Designing a nanobody against an aldo/keto reductase

A tryptophan offers its broad ring from a helix of the target, an aldo/keto reductase from Pseudomonadota, of which this sequence may be a single domain. The structures and effects on binding described here all come from computer prediction, not from laboratory measurement.

Target sequence: SNHTPSQLAMLHRRLPLVTNQIELSPLQMGALGDGTLDQCTDLGLRPMIWSPLGGGRLFTSDDEQARRVREVLQALATQHGVSVATVAYAWILRHPSRPLPIAGSSRVEAMREAVAALDLRLAAEDWYRVWQASMGHEVA

Starting nanobody: QVQLQESGGGLVQPGGSLRLSCAASGSVSGIKAMGWYRQPPGKQREWVATIFKGGWTLYADSVKGRFAISRDNAKNTVYLQMNDLKPEDTAVYYCNAPYPGSESWGQGTQVTVSS

A model of the two together, with the target as the first chain:
Amino acid sequence: SNHTPSQLAMLHRRLPLVTNQIELSPLQMGALGDGTLDQCTDLGLRPMIWSPLGGGRLFTSDDEQARRVREVLQALATQHGVSVATVAYAWILRHPSRPLPIAGSSRVEAMREAVAALDLRLAAEDWYRVWQASMGHEVA
Amino acid sequence: QVQLQESGGGLVQPGGSLRLSCAASGSVSGIKAMGWYRQPPGKQREWVATIFKGGWTLYADSVKGRFAISRDNAKNTVYLQMNDLKPEDTAVYYCNAPYPGSESWGQGTQVTVSS
């Protein structure tokens, strides 16, 4: 029933405008503003989110955006007794398009962190703090 | 350089409604979101609601269900419809437009909810 004919018709008509495989993370937020998440909702598709941890940039990058975001994620992780990765997954899950982050690592810890995120509901204010940190100013 | 102008504040009875407006001018093409903060008497400024460029809205728990944020892209104007107002909603309301490397604030508009 979720089969190909409806999706194929959409692909043939509007392929460049429709995909359910979307990059989204606290460090790469373009999908929040380009309408692709809304299109998934309109089409009854759940977004499949790749690189939910920025390809590791959340942990390893020295750039200023990454440092600001990591600081906020770490504070939230400490507050909730979970890992930074778990907070990042929970941040993605909070979006109303019901996105599905793809944990592409073979590490058992990565799956455990993603599962823990299902039980973490970030307050709207905390979600906004992560977003604001990613935008780059006045995180104090 | 984005300039923000709020309007629509005033005195209202508990349970009443007000609609705030925030018109943006200047270099508006880089704006990714617009929203509202408020500063109650004697307290720190607190976030109220944001509407993102993609149309998604997010609300602080204290106003969820009573306030609605919306946008008129043709006018570069954001609105905050405030229903079922309570004395706790009394504050100066500020419009905010964050963008990469900076953010802009309006001058504020007073909302007073009093019997």

That tryptophan is the target's Trp131, which forms an aromatic patch with Trp127 and Tyr128. The nanobody covers the patch with its binding loops, the CDRs, and part of its framework. Each mutant is built on and compared with the current lead, initially the starting nanobody.

In the nanobody, Phe52 of CDR2 rests on target Trp127 and Trp131, while Tyr99 of CDR3 grazes target Met135. Should F52M with Y99R go into the next round? Yes, the pair is predicted to boost binding and becomes the current lead. Met52 meets the same tryptophans, and Arg99 brushes target Met135 and His137. Binder Lys32 gains contact with target Trp131, while binder Asp61 loses a backbone hydrogen bond to target Glu125. These shifts do not clearly explain the gain.

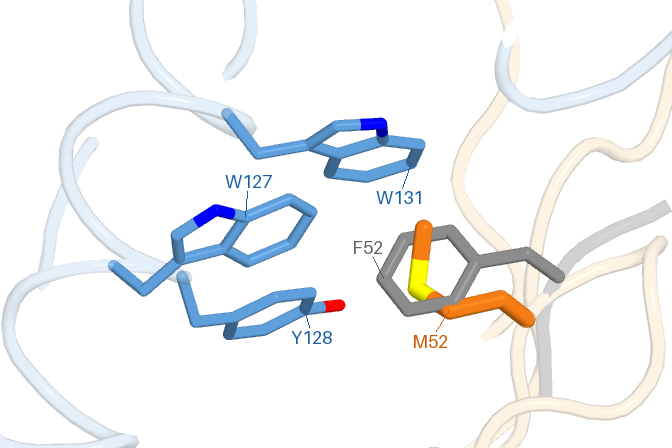
F52M beside target Trp127, Tyr128 and Trp131, with the old side chain gray, the new one orange and target residues blue. Throughout, dashed lines are the polar contacts of just the one model drawn; the text counts only contacts that most of the models share.

Binder Thr50 lies against target Tyr128, and binder Met52 against the tryptophans. Does T50F with M52K improve or worsen binding? It greatly worsens predicted binding, and no reliable pose emerges. The ring may be too bulky at 50, or lysine may bury a charge in the aromatic patch.

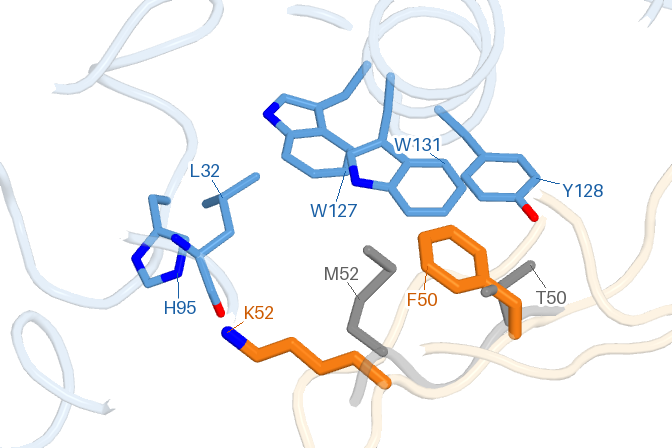
T50F and M52K overlaid on the current lead's pose, near target Trp127, Tyr128 and Trp131.

Binder Trp56 spans target Arg94, His95, Pro96 and Trp127, whereas binder Arg99 only skims target Met135 and His137. What's the verdict on W56I with R99N? Very unfavourable, with much weaker binding expected. The mutant cannot be placed with confidence. Isoleucine probably cannot cover the surface that tryptophan does, though the second replacement may contribute.

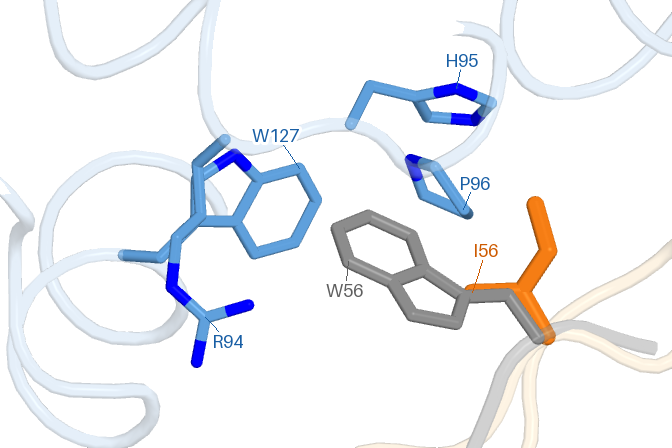
W56I overlaid on the current lead's pose, with target Arg94, His95, Pro96 and Trp127.

T50E with R99K changes the threonine on target Tyr128 and the arginine near target Met135 and His137. Does this make the association less stable? Yes, far less stable in the prediction, which finds no dependable arrangement. Lysine preserves the positive charge, so suspicion falls on glutamate, which would be costly to shield from water against a tyrosine ring.

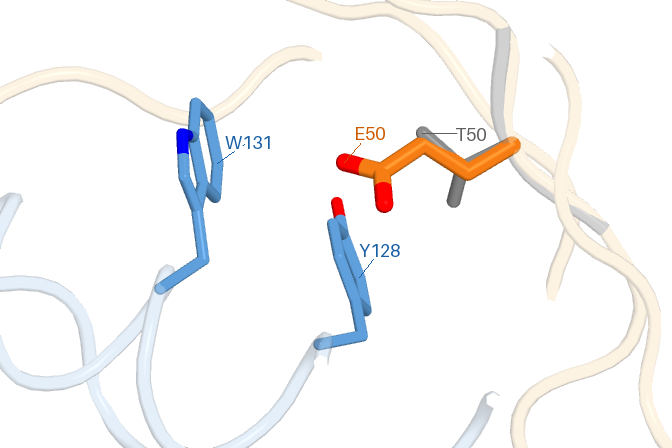
T50E superimposed on the current lead's pose, beside target Tyr128 and Trp131.

Binder Tyr59 hardly reaches target Ala124, in contrast to binder Trp56, which lies across target Trp127 and its neighbours. Would W56D with Y59S help or hurt? The pair is predicted to hurt badly, leaving the binding position uncertain. A short, charged aspartate seems a poor substitute for a wide ring, although losing the tyrosine could also unsettle the nanobody.

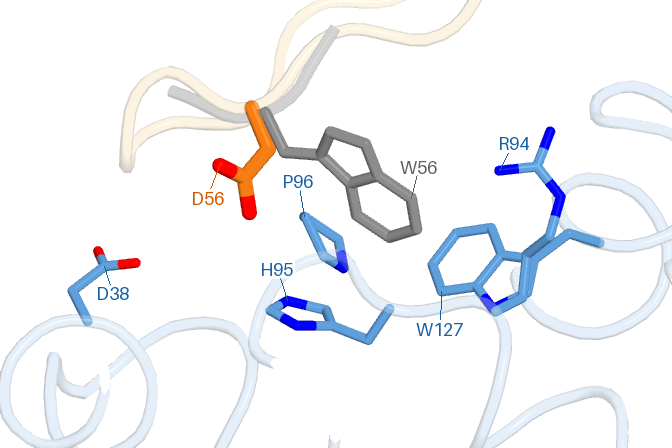
W56D set on the current lead's pose, among target Asp38, Arg94, His95, Pro96 and Trp127.

In CDR3, Pro98 sits against target Trp131 and His137. Is binding better after P98N, or not? It is not, as computed binding is far worse. This lone replacement shows that the position is sensitive, perhaps because it shapes the loop, but there is no trustworthy pose to reveal the cause.

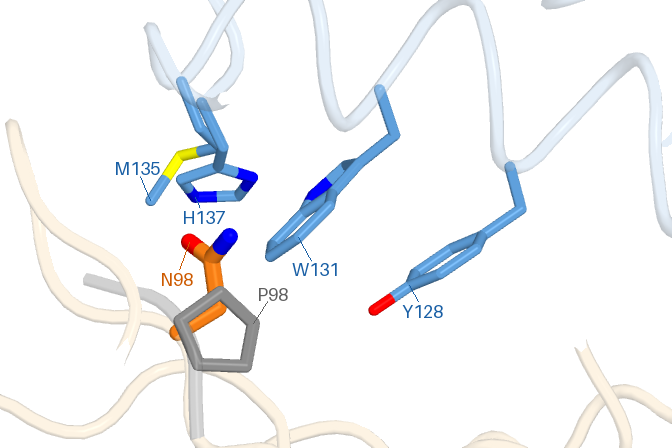
P98N overlaid on the current lead's pose, with target Tyr128, Trp131, Met135 and His137.

T50L with W56S alters the contact with target Tyr128 and the cover over target Arg94, His95, Pro96 and Trp127. Should these replacements go forward? No, they are expected to undermine binding severely, and no convincing complex forms. Leucine may crowd the tyrosine, or serine may leave a gap, and the two effects cannot be separated.

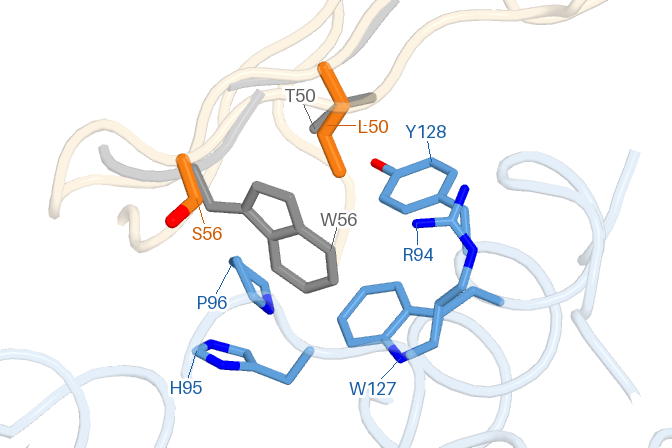
W56S and T50L set on the current lead's pose, near target His95, Pro96, Trp127 and Tyr128.

Binder Gly54 just reaches target Asp38, and binder Pro98 still leans on target Trp131 and His137. Can you tell whether G54T with P98G improves or worsens binding? It improves predicted binding greatly, and this mutant becomes the current lead. Thr54 settles against target Gly33, while Gly98 only grazes target His137. Farther along CDR3, Ser102 gains a backbone hydrogen bond to target His137, and binder Glu103 bonds to the backbone of target Glu138. Glycine's flexibility may let the loop lie along this stretch, though the threonine could share the credit.

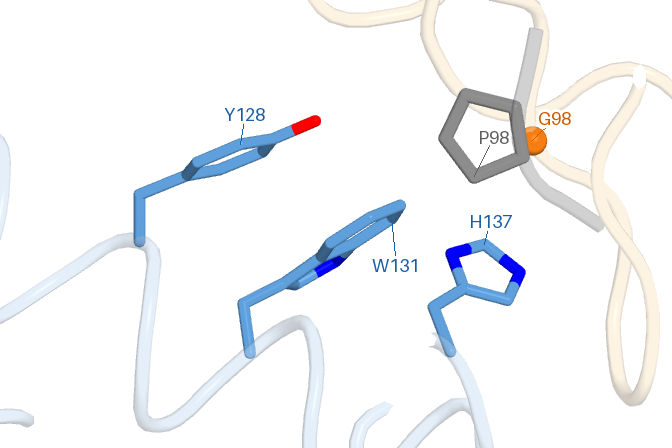
P98G with target Tyr128, Trp131 and His137.

Binder Met52 now touches target Trp127, Tyr128 and Trp131. What's the verdict on M52F, which restores the original residue? Favourable: modelled binding improves, making this the current lead. Phe52 lies on both tryptophans, where a flat, rigid ring plausibly fits better than a flexible chain. Binder Tyr37 gains a hydrogen bond to target Tyr128, and binder Asp61 regains its backbone bond to target Glu125, although this brings like charges close. The earlier gain may therefore have come from Y99R, but the surroundings have changed since.

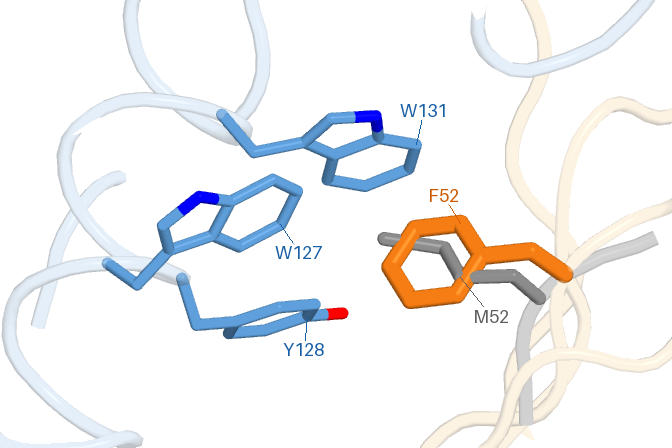
M52F beside target Trp127, Tyr128 and Trp131.

Binder Gly98 lightly contacts target Met135 and His137, and binder Ser102 has its backbone bond to that histidine. Does G98N with S102Y make the association less stable? Yes, it is predicted to be less stable. Asn98 meets target Trp131, Tyr102 meets target Ala140, and binder Glu103 bonds to target Gln132. However, binder Thr50, Asp61 and Arg99 lose hydrogen bonds to target Tyr128, Glu125 and His137, respectively. The new contacts seem to come at the expense of the wider fit.

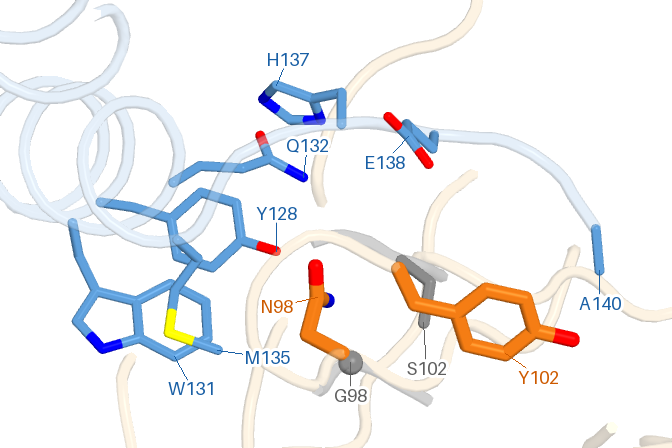
G98N and S102Y near target Trp131, Gln132, Met135, His137 and Ala140.

The current lead has Phe52 on target Trp127 and Trp131, and Thr54 on target Gly33. Would F52N with T54I help or hurt? They hurt greatly in the prediction, which yields no credible pose. A small polar amide probably serves the tryptophans poorly, and losing the hydroxyl at 54 may add to the cost.

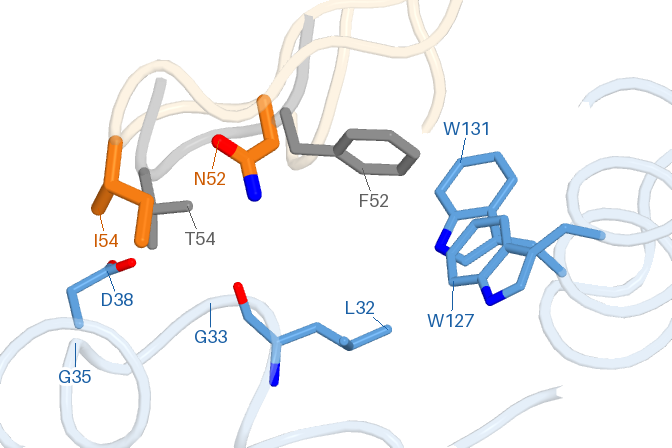
F52N and T54I overlaid on the current lead's pose, near target Gly33, Asp38, Trp127 and Trp131.

F52Y with T54E changes the same contacts with the target's tryptophans and Gly33. Is binding better afterwards, or not? No, it is expected to be much worse, and the placement is unresolved. Tyrosine's hydroxyl may not fit, or the glutamate may be repelled by nearby target Asp38.

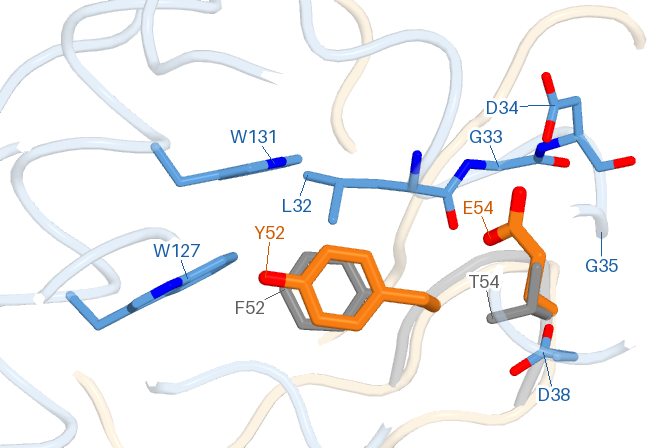
F52Y and T54E set on the current lead's pose, near target Gly33, Asp34, Asp38, Trp127 and Trp131.

Binder Arg99 makes a backbone hydrogen bond to target His137. Should R99K go into the next round? It is optional, since predicted binding is about the same, and the current lead keeps arginine. Lys99 makes the same bond, which suggests that either long, positive side chain can support this backbone contact.

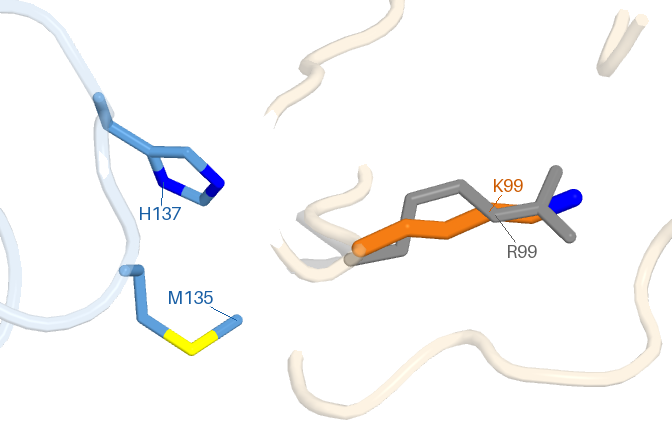
R99K beside target Met135 and His137.

Binder Glu103 rests on target His137 and bonds to the backbone of target Glu138, while binder Phe52 covers the tryptophans. Does F52V with E103T improve or worsen binding? It sharply worsens computed binding, leaving no secure pose to inspect. Both side chains become shorter, so either may fail to reach its partners.

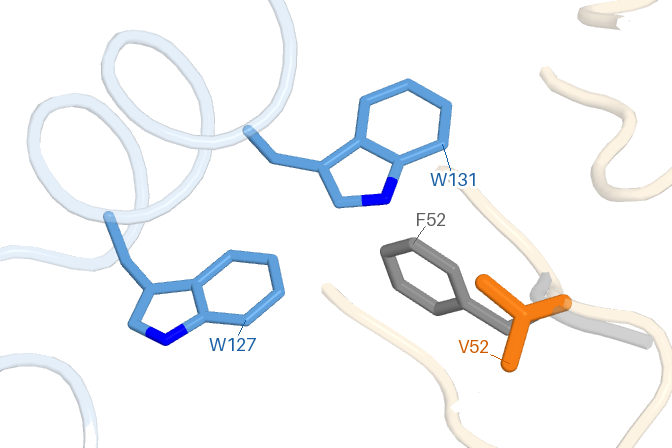
F52V superimposed on the current lead's pose, with target Trp127 and Trp131.

Binder Gly98 skims target Met135 and His137, next to the backbone bond from binder Arg99 to that histidine. What's the verdict on G98L with R99E? Strongly unfavourable for predicted binding, with the complex left ill defined. Leucine's bulk may displace CDR3, and reversing the charge at 99 could also matter.

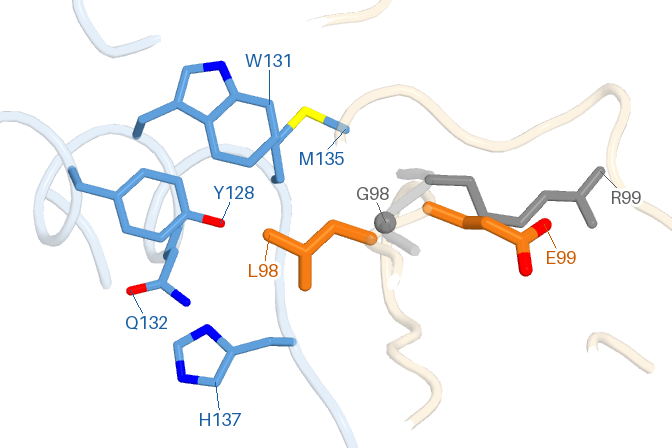
G98L and R99E overlaid on the current lead's pose, near target Trp131, Met135 and His137.

F52Y alone adds just a hydroxyl to the ring lying on target Trp127 and Trp131. Does it make the association less stable? Yes, the modelled association is far less stable, with no reliable pose. The hydroxyl probably lacks room or a hydrogen-bonding partner. This replacement could thus account for the earlier loss with T54E, whose own effect remains unknown.

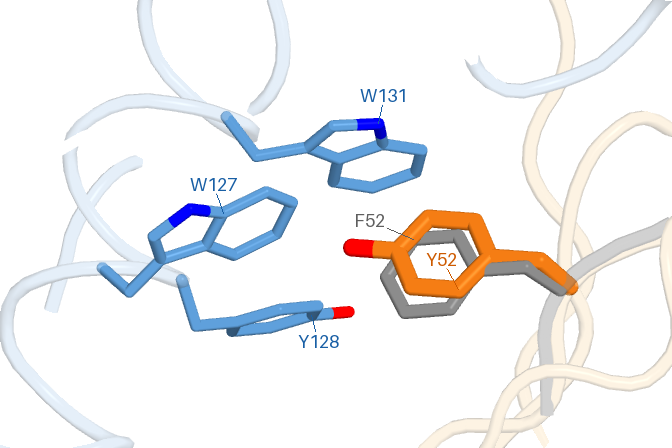
F52Y set on the current lead's pose, beside target Trp127, Tyr128 and Trp131.

Binder Trp56 covers target His95, Pro96 and Trp127, and binder Gly101 bonds backbone to backbone with target Met135. Would W56D with G101S help or hurt? It is expected to hurt severely, and the nanobody finds no clear position. Serine may constrain the loop, but every mutant lacking Trp56 fares badly, which points to the missing ring.

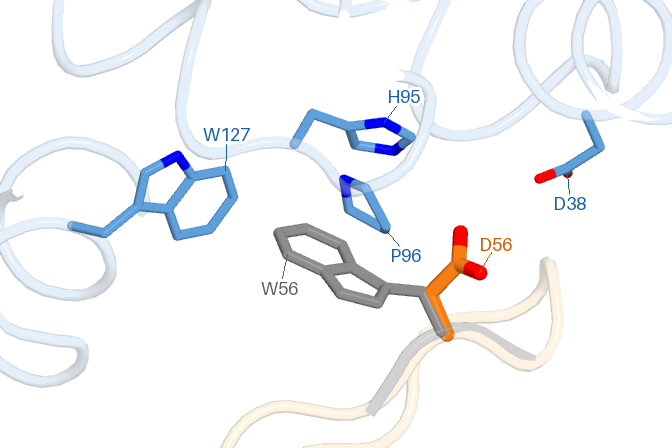
W56D overlaid on the current lead's pose, with target Asp38, His95, Pro96 and Trp127.

Binder Gly98 makes only glancing contact with target Met135 and His137. Is binding better after G98P, or not? No, predicted binding is far worse. Pro98 again presses on target Trp131 and His137, but binder Lys32 leaves target Met135, binder Thr50 loses its hydrogen bond to target Tyr128, and binder Thr54 shifts from target Gly33 to Asp38. This reversal isolates the value of glycine, which apparently lets the rest of the nanobody seat better.

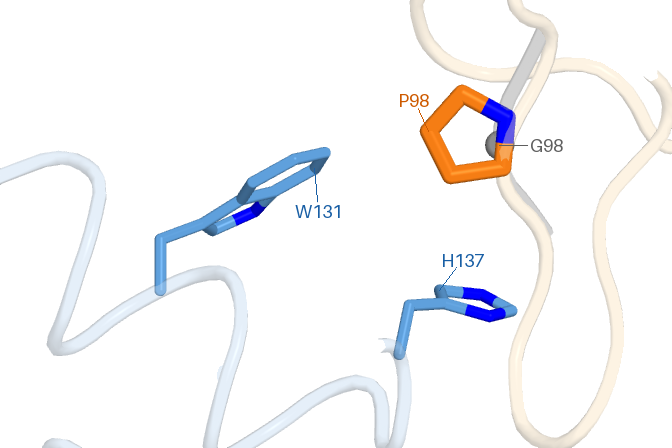
G98P beside target Trp131 and His137.

The best design overall carries G54T, P98G and Y99R, with Phe52 restored. It has a confidently modelled interface and is predicted to bind far better than the starting nanobody.

Final sequence: QVQLQESGGGLVQPGGSLRLSCAASGSVSGIKAMGWYRQPPGKQREWVATIFKTGWTLYADSVKGRFAISRDNAKNTVYLQMNDLKPEDTAVYYCNAGRPGSESWGQGTQVTVSS

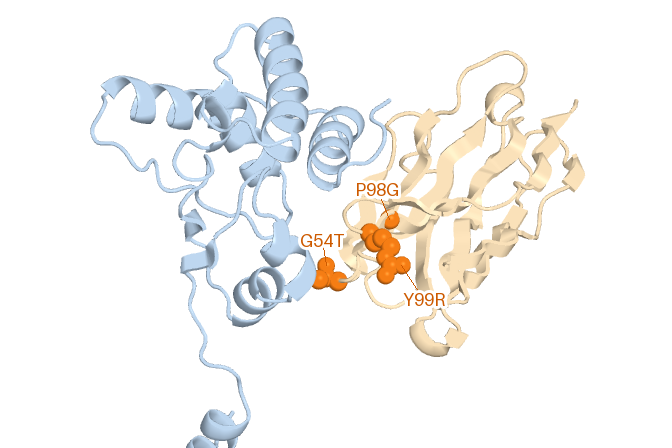
The whole final complex, with the target pale blue, the binder pale orange and side chains that differ from the start as orange spheres.

What, then, does this target want? The predictions favour a nonpolar ring at binder position 52 against target Trp127 and Trp131, with phenylalanine ahead of methionine. They also favour a broad binder Trp56 over target His95, Pro96 and Trp127, a small hydrogen-bonding Thr50 at target Tyr128, and possibly Thr54 at target Gly33, although none of these three is tested alone. The nanobody's Tyr37, Trp47 and Leu58 complete the cover of the helix but are never varied.

In CDR3, the predictions favour glycine at 98 and accept arginine or lysine at 99. From there to Glu103, the loop follows target Met135, His137 and Glu138 through hydrogen bonds involving the backbone. The predictions argue against polar groups at 52, even tyrosine's hydroxyl, and against proline at 98. Less directly, they discourage other side chains at 98, bulk or charge at 50, and smaller residues at 56.